# Nanobody mutations against a Legionella Sel1 repeat family protein

The target is a Sel1 repeat family protein from Legionella.

Target sequence: MNKKICLLFSAITLISINQNTNSAYLPCSMQPQKLKERSLELKKLADQDQEDRKASNIPPEEWSKISKRDAKRRKRVGEIFGEGCFHVGQDYDHAALIYQHGDTPDHFYQAFIWALKASELGVVDAKQFSALAIDRYLNSIGKKQLFGSQAMKFNGCFCMVPVEPTFPDATRQNYAGFSLIDKYNWIASLNENKNCSNTECDLNLLDSPQGTIPGFW

Starting nanobody: QVQLVESGGGLVQAGGSLRLSCAASGFLSNVWRMEWYRQAPGKEREGLGYILSAGHGTRYADSVKGRFTISRDNAKNTVYLQMNSLKPEDTAVYYCNVIVPKNDYFYESYWGQGTQVTVSA

Predicted structure:
Amino acid sequence: MNKKICLLFSAITLISINQNTNSAYLPCSMQPQKLKERSLELKKLADQDQEDRKASNIPPEEWSKISKRDAKRRKRVGEIFGEGCFHVGQDYDHAALIYQHGDTPDHFYQAFIWALKASELGVVDAKQFSALAIDRYLNSIGKKQLFGSQAMKFNGCFCMVPVEPTFPDATRQNYAGFSLIDKYNWIASLNENKNCSNTECDLNLLDSPQGTIPGFW
Amino acid sequence: QVQLVESGGGLVQAGGSLRLSCAASGFLSNVWRMEWYRQAPGKEREGLGYILSAGHGTRYADSVKGRFTISRDNAKNTVYLQMNSLKPEDTAVYYCNVIVPKNDYFYESYWGQGTQVTVSA
């Protein structure tokens, strides 16, 4: 007798709440149409980010314009996140891509966090992208990268940004799906048919001691 | 191409001071780090130190620590190298380097033409 009465009142209450509330006052998680619209918008922002980078040789003046658009895209991603509108792995994946193209350590660490969340939600290759983000974060705080995902370009030649020598290569392969030799082969391919003599960047970066990034080694 | 312009070089007596400037063009709006290098005749280029964006830490090579100071003026997109207690072994061409993140997997490095510093005994 008491359970049936409680269930009936609960069902009526849920229906009334959903029917009578203005969408501007509801959490985004309770607004299925808004969630869908925000996911499409995040994808559009990520597509714009990639379209800006499509050309193989972008001049510095164009990079300055791209940097301004990147800042606007990051602001919009932050607003969507603040609404509570991230709900599928792809939302986190698109947001991580946009923050990877930031300009502060906080942006790169945020990209790492969101890439990890995308991976937990089943996005293919999001773990590999998180390796790119953490490497850029470490570089941005003056430390050697772990995975070898970051290169530097000068006069059309690419070099490997210094890599932490104590980070296990088995961990690179198991976590990100590539070894350090894969990354040096990638550098060599970027330099193909160029007169490039040095694959190691002359950058003064600190070692990243074991345990600097928890859970990696 | 983007060019950095170093200035402030010249001839100075041992124990003296110089201040070098490096002005980046207005096209470099998201600079990751600004660095100073030097190259003496017949030697490899030596990194002296750097300053990160947003005022995060400076770092110095042991050869210049305590004598040289790197600072930056973000409004002018300019980096400075204050050199004190100069020695004849500091004689070199001094270069400014600026590094900017580009896409998800690389940075780009831009170099100035250099300014000569000569320290007489």
């Amino acid at each position: 007798m008491n359970k049936k009465i409680c269930l009936l009142f609960s069902a009526i209450t849920l229906i009334s709440i959903n029917q009578n509330t203005n969408s501007a006052y509801l959490p985004c998680s309770m607004q299925p149409q808004k969630l869908k619209e925000r996911s499409l918008e995040l994808k559009k922002l990520a597509d714009q980010d990639q379209e800006d980078r499509k050309a193989s040789n972008i001049p510095p003046e164009e990079w300055s314009k791209i940097s301004k658009r990147d800042a606007k895209r990051r602001k919009r991603v932050g607003e969507i996140f603040g609404e509570g509108c991230f709900h599928v792995g792809q939302d986190y994946d698109h947001a991580a891509l946009i923050y990877q193209h930031g300009d502060t350590p906080d942006h790169f660490y945020q990209a790492f966090i969101w890439a990890l969340k995308a991976s937990e939600l089943g996005v293919v290759d999001a773990k590999q992208f998180s390796a790119l983000a953490i490497d850029r974060y470490l570089n941005s705080i003056g430390k050697k990268q772990l995975f070898g995902s970051q290169a530097m370009k000068f006069n059309g030649c690419f070099c490997m940004v210094p890599v932490e020598p104590t980070f296990p290569d088995a961990t690179r392969q198991n976590y990100a799906g590539f070894s350090l030799i894969d990354k040096y082969n990638w550098i060599a391919s970027l330099n193909e048919n160029k007169n490039c003599s040095n694959t190691e960047c002359d950058l003064n970066l600190l070692d990243s001691p074991q345990g600097t990034i928890p859970g990696f080694w | 191409q983007v060019q950095l312009v170093e200035s402030g070089g010249g001839l100075v007596q041992a124990g003296g001071s110089l201040r070098l400037s490096c002005a980046a063009s207005g096209f470099l709006s998201n600079v990751w780090r600004m660095e100073w290098y030097r190259q003496a005749p017949g030697k490899e280029r030596e990194g002296l130190g750097y300053i990160l964006s947003a005022g995060h830490g400076t770092r110095y090579a042991d050869s210049v620590k305590g004598r040289f100071t790197i600072s930056r003026d973000n409004a002018k997109n300019t980096v400075y190298l204050q050199m004190n207690s100069l020695k004849p072994e500091d004689t070199a061409v001094y270069y400014c380097n600026v590094i900017v993140p580009k896409n998800d997997y690389f940075y780009e490095s831009y170099w100035g033409q250099g300014t000569q510093v000569t320290v007489s005994a």

All structures described here, and every gain, loss or lack of change in binding, are computed rather than measured.

## Y107H

Y107H, in CDR3 of the starting nanobody, is predicted to weaken binding greatly. In the baseline, Tyr107 hydrogen-bonds to target Asn139, rests against target Gln150 and Val161, and pairs its backbone with target Ala151 and Lys153. The smaller histidine may be unable to span this site, but the candidate cannot be placed reliably, so its contacts are unknown. Tyr107 stays.

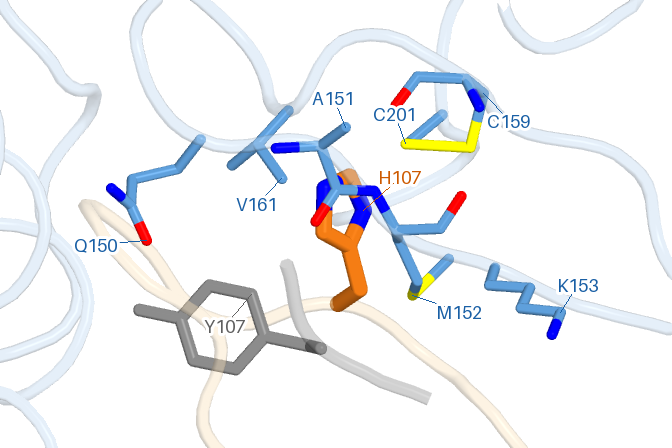
Y107H laid onto the baseline pose near target Gln150, Ala151, Lys153 and Val161, with the old side chain gray, the new one orange and target residues blue. The close-ups each come from a single predicted structure, whose polar contacts are dashed; the text goes by what most predictions agree on, which may be fewer bonds.

## L52F

With L52F in CDR2, the nanobody is less likely to bind, by the model. Leu52 makes a hydrophobic contact with target Ile141, where a rigid phenyl ring may be too bulky. No dependable binding geometry emerges to check this idea, and the starting design remains the baseline.

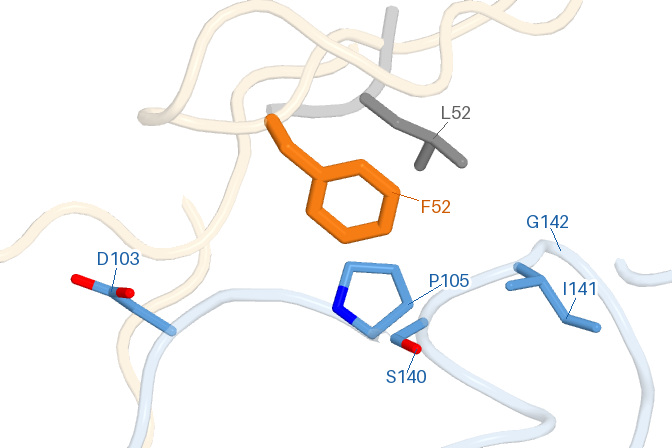
L52F beside target Pro105, Ser140 and Ile141.

## D104E

The CDR3 mutation D104E gives a predicted gain. Asp104 forms backbone hydrogen bonds with target Gln100, His101 and Gln150. Glu104 keeps these, adds side-chain hydrogen bonds to target Gln50 and His101, and lies against target Phe129 and Leu132. The extra methylene plausibly brings the carboxylate within reach of polar partners. Although CDR1 gives up some contacts, this candidate becomes the baseline.

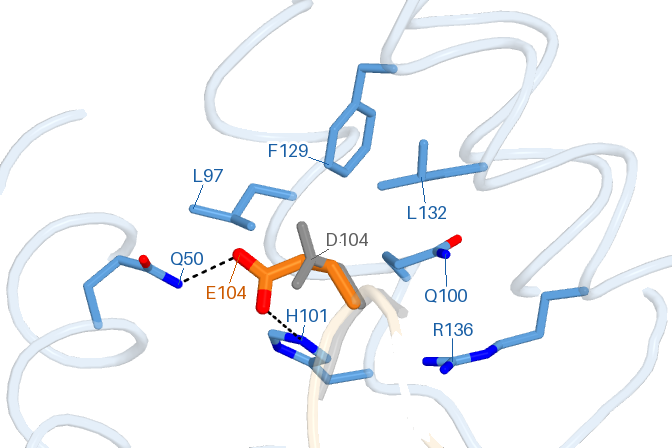
D104E among target Gln50, His101, Phe129 and Leu132.

## E104F+F106V

The CDR3 pair E104F+F106V is expected to make a much weaker binder. Phe104 nestles among target Leu97, Gln100, Phe129 and Leu132 but cannot reproduce glutamate's side-chain hydrogen bonds. Val106 retains target Phe158 while losing Ala151. Either the missing polar group or the reduced packing could be responsible, and neither mutation is kept.

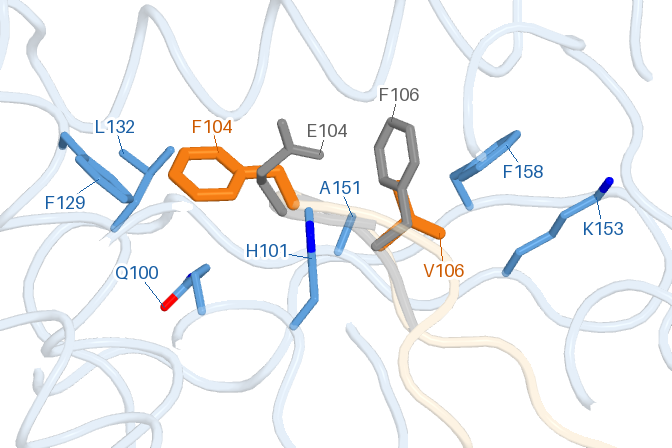
E104F+F106V with target His101, Phe129, Ala151 and Phe158.

## I99V

Shortening a CDR3 side chain with I99V is predicted to diminish binding. Both isoleucine and valine touch target Met152, so the contacts do not explain the loss. The baseline keeps Ile99.

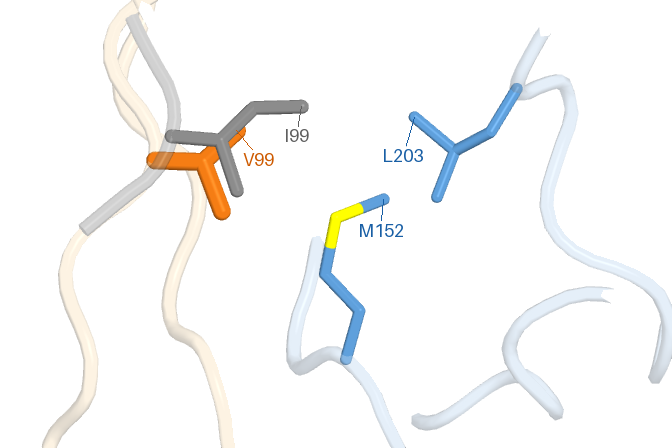
I99V near target Met152 and Leu203.

## Y105W

Y105W, also in CDR3, brings a predicted loss. Like tyrosine, Trp105 meets target Leu132 and Trp186 and pairs with the backbone of target Ala151, and its larger ring also reaches target Ser149 and Phe178. Elsewhere, binder Arg33 loses its hydrogen bond to target Asn204, and binder Glu108 its packing against target Lys153. Accommodating the indole may carry a cost in this setting, and the baseline is unchanged.

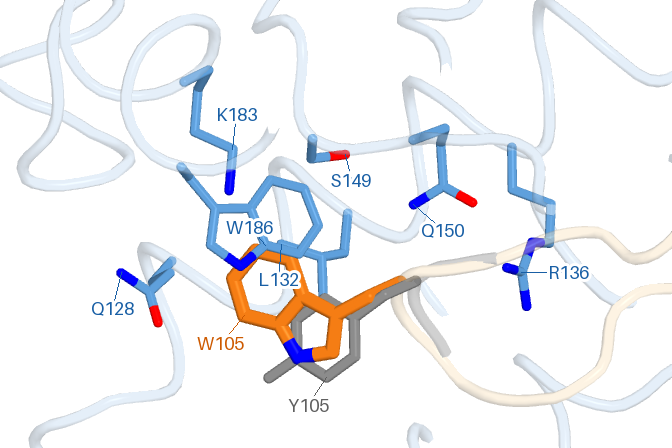
Y105W amid target Leu132, Ser149 and Trp186.

## G26Q+S29N+Y50N+E108Y

The candidate G26Q+S29N+Y50N+E108Y is expected to be a weaker binder. In CDR1, positions 26 and 29 only graze the target before and after mutation. In CDR2, Asn50 loses tyrosine's faint contact with target Asn204. In CDR3, Tyr108 still lies against target Lys153 but lacks a complementary negative charge. No single cause can be isolated, and the set is dropped.

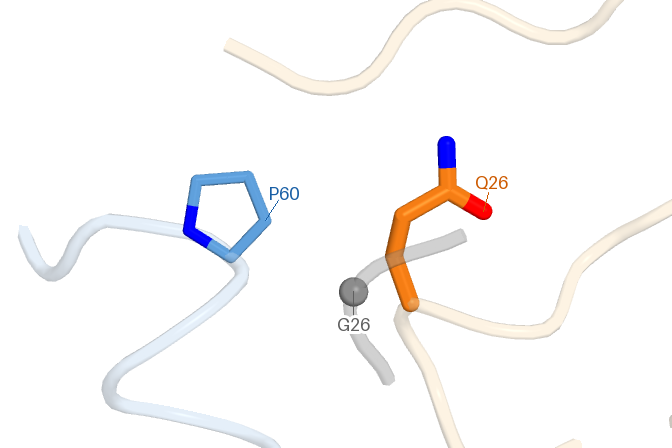
G26Q next to target Pro60.

## A54S+V100W+P101Q+N103Q

A54S+V100W+P101Q+N103Q, spanning CDR2 and CDR3, produces a large predicted loss. In the baseline, Ala54 and Pro101 skim the target, Val100 has no lasting contact, and the Asn103 backbone hydrogen-bonds to target Arg136. Removing a proline beside a bulky new tryptophan might reshape CDR3, but without a reliable placement this is conjecture. The baseline stands.

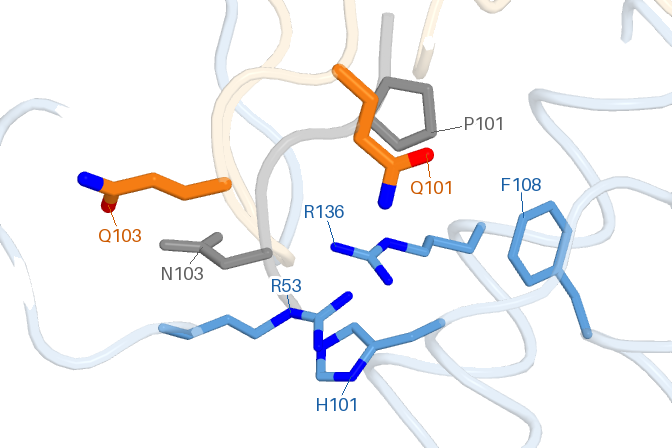
N103Q and P101Q with target Arg53, His101, Phe108 and Arg136.

## I99T+K102H

Together, the CDR3 mutations I99T+K102H are predicted to strengthen binding. Thr99 preserves the contact with target Met152. His102 stays against target Trp63, as lysine does, while adding a contact with target Ile58 and a backbone hydrogen bond to target Arg53. A compact ring may suit this partly aromatic patch, although the effects of the mutations cannot be separated. Both join Glu104 in the baseline.

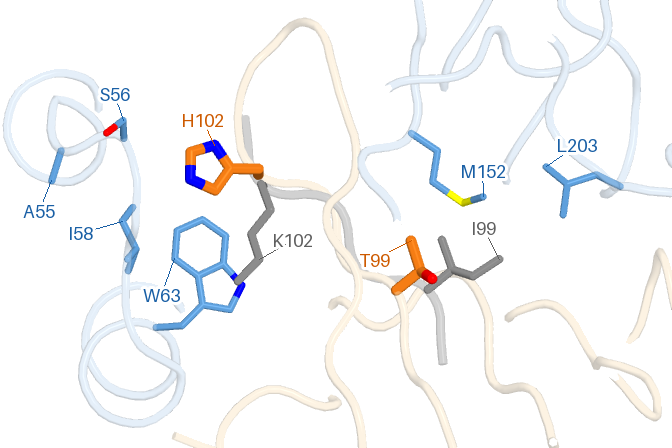
I99T+K102H near target Ile58, Trp63 and Met152.

## T99I+H102Q+E104D+Y105W

Changing CDR3 by T99I+H102Q+E104D+Y105W leaves the nanobody less likely to bind, by the model. Ile99 still meets target Met152, but Gln102 keeps none of histidine's contacts. Asp104 hydrogen-bonds to target His101 and no longer reaches target Gln50, while Trp105 adds contacts with target Gln128, Ser149 and Phe178. The whole nanobody also shifts, making the cause hard to localize. None of these mutations is adopted.

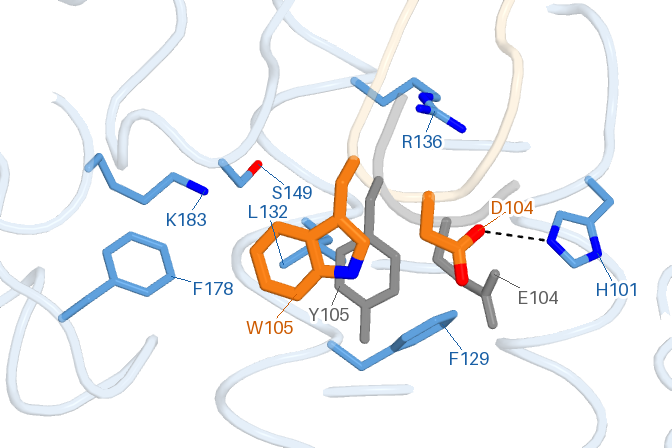
E104D and Y105W with target His101, Leu132, Arg136 and Phe178.

## N30G+Y50L+S53G+Y105W

For N30G+Y50L+S53G+Y105W, the result is a predicted loss. Gly30 in CDR1 loosens the contact with target Asp103, and Gly53 in CDR2 loses a marginal one with target Ser140. Leu50 forfeits tyrosine's packing against target Leu203 and Asn204, along with its hydrogen bond to the Asn204 backbone. These losses may outweigh the broader footprint of Trp105. The baseline is retained.

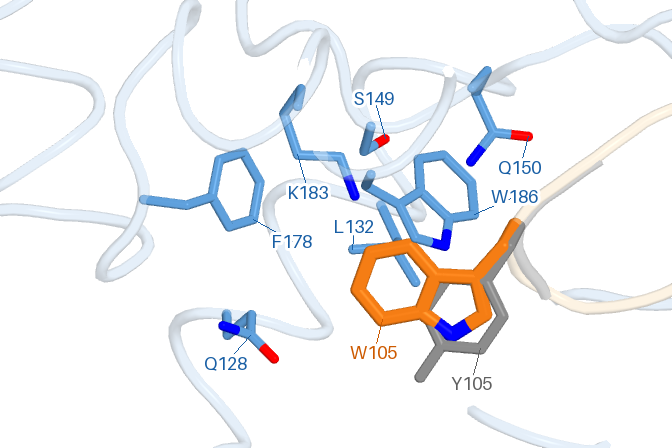
Y105W surrounded by target Leu132, Phe178, Lys183 and Trp186.

## L28I+P101A+E104D+Y105W

L28I+P101A+E104D+Y105W is predicted to boost binding. Position 28 in CDR1 has no stable target contact with either residue. In CDR3, Ala101 settles against target Arg136, which proline only brushes. Asp104 directs its side-chain hydrogen bond to target His101 instead of Gln50, and Trp105 extends to target Gln128 and Phe178.

Since Y105W alone gives a predicted loss, its effect may depend on its neighbors, or the other mutations may compensate for it. Replacing proline could let the loop adjust, but no candidate tests that alone. All four enter the baseline.

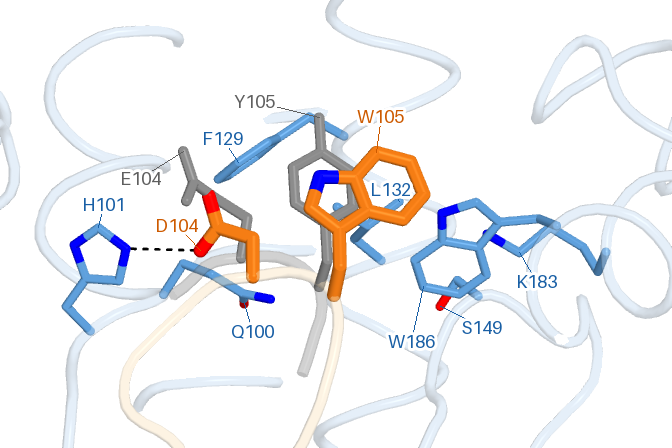
E104D and Y105W beside target Gln100, His101, Leu132 and Trp186.

## L52I+E108Y

With L52I+E108Y, the nanobody is expected to be a much weaker binder. Ile52 in CDR2 maintains the contact with target Ile141. Tyr108 in CDR3 remains against target Lys153 but cannot form glutamate's salt bridge, and binder Ala101 loses its packing against target Arg136. The lost charge pair is a plausible cause, though altered branching at position 52 may contribute. Both mutations are discarded.

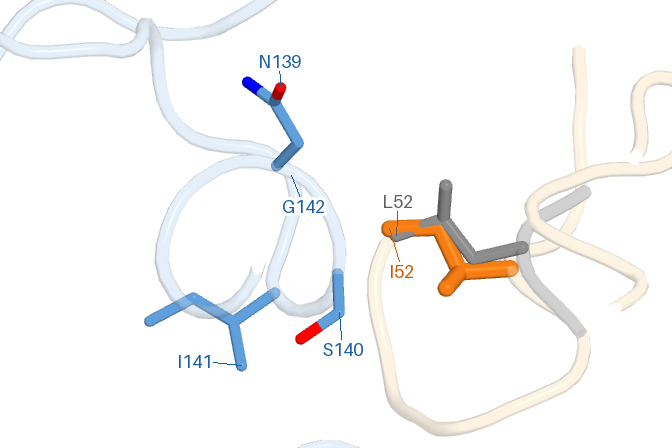
L52I alongside target Asn139, Ser140 and Ile141.

## Y107W

Enlarging the CDR3 ring with Y107W is predicted to diminish binding sharply. Trp107 keeps the backbone pairing with target Ala151 and Lys153 and the contact with target Arg136. It loses tyrosine's hydrogen bond to target Asn139 and its packing there and against target Gln150 and Val161. The site appears to select for shape and hydrogen bonding over size, and Tyr107 stays.

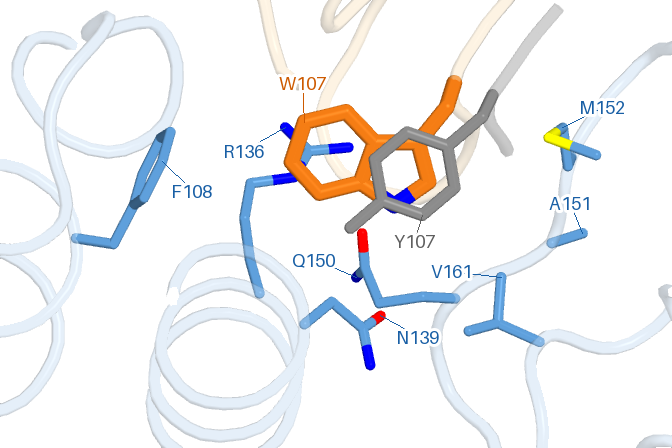
Y107W among target Arg136, Asn139, Gln150 and Val161.

## S29E+Y107F

S29E+Y107F makes the nanobody far less likely to bind, by the model. Glu29 in CDR1 gains closer contact with target Ser64 and Ser67. Phe107 preserves the backbone pairing but, lacking the hydroxyl, loses the hydrogen bond to target Asn139, as well as the contact with target Val161. A need for that hydroxyl would fit the other replacements of Tyr107, although S29E may share responsibility. Neither is carried forward.

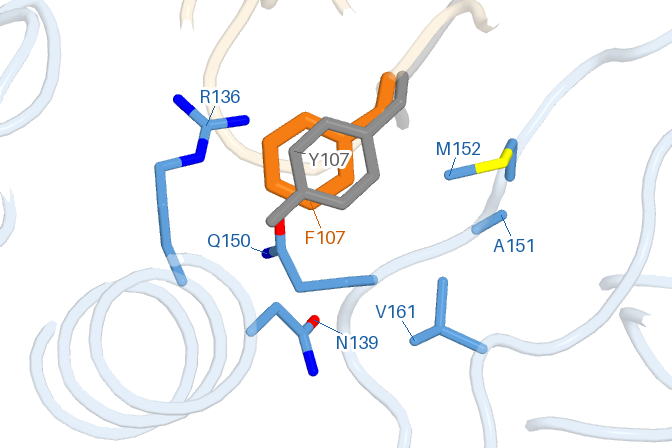
Y107F facing target Arg136, Asn139, Gln150 and Val161.

## D104A

D104A in CDR3 leads to a large predicted loss. Ala104 retains the backbone hydrogen bond to target Gln150 but loses the side-chain bond to target His101. Binder Arg33 and Arg59 also lose hydrogen bonds to the target backbone at Leu203 and Asn204, respectively. The carboxylate probably helps anchor the loop, and Asp104 is kept.

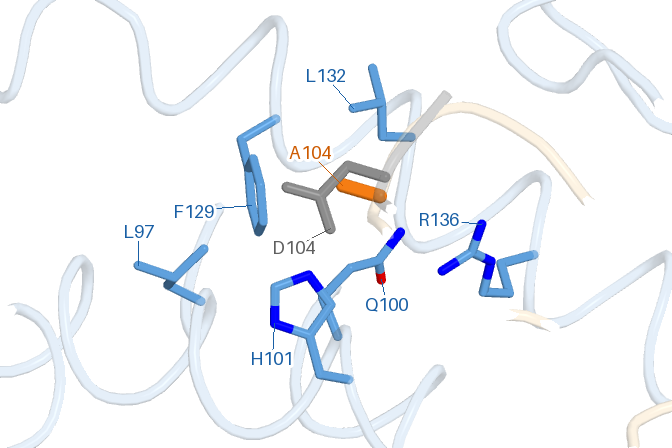
D104A near target Gln100, His101, Phe129 and Arg136.

## The final design and what the target favors

The best design carries L28I+I99T+P101A+K102H+Y105W, with position 104 back at its original aspartate. It is expected to be a much stronger binder than the starting nanobody, and its interface is modelled with confidence.

Final nanobody: QVQLVESGGGLVQAGGSLRLSCAASGFISNVWRMEWYRQAPGKEREGLGYILSAGHGTRYADSVKGRFTISRDNAKNTVYLQMNSLKPEDTAVYYCNVTVAHNDWFYESYWGQGTQVTVSA

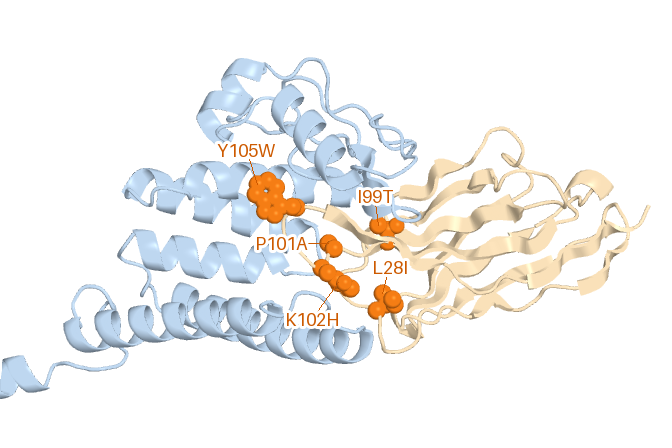
The final complex, with the target pale blue, the nanobody pale orange and the side chains that differ from the start as orange spheres.

The predictions favor an interface carried by CDR3, with binder positions 105, 107 and 109 pairing their backbones with the target strand at Ala151 and Lys153. The clearest side-chain preferences are tyrosine at 107, bonded to target Asn139, and an acidic residue at 104, near target His101. Glutamate at 104 gives a predicted gain on its own, while aspartate serves in the final combination.

Less certainly, because they are tested in groups, the predictions favor binder Glu108 opposite target Lys153, Phe106 against target Phe158, and His102 against target Trp63 together with binder Thr99. Position 105 places an aromatic ring by target Leu132 and Trp186, but tryptophan is favored only alongside L28I+P101A+E104D. In CDR2, Leu52 against target Ile141 and Tyr50 bonded to target Asn204 appear worth preserving.

The predictions argue against substituting other aromatics for Tyr107, removing the charge at 104 and probably 108, or introducing phenylalanine at 52 or valine at 99. A larger side chain that touches more of this target does not by itself deliver a predicted gain.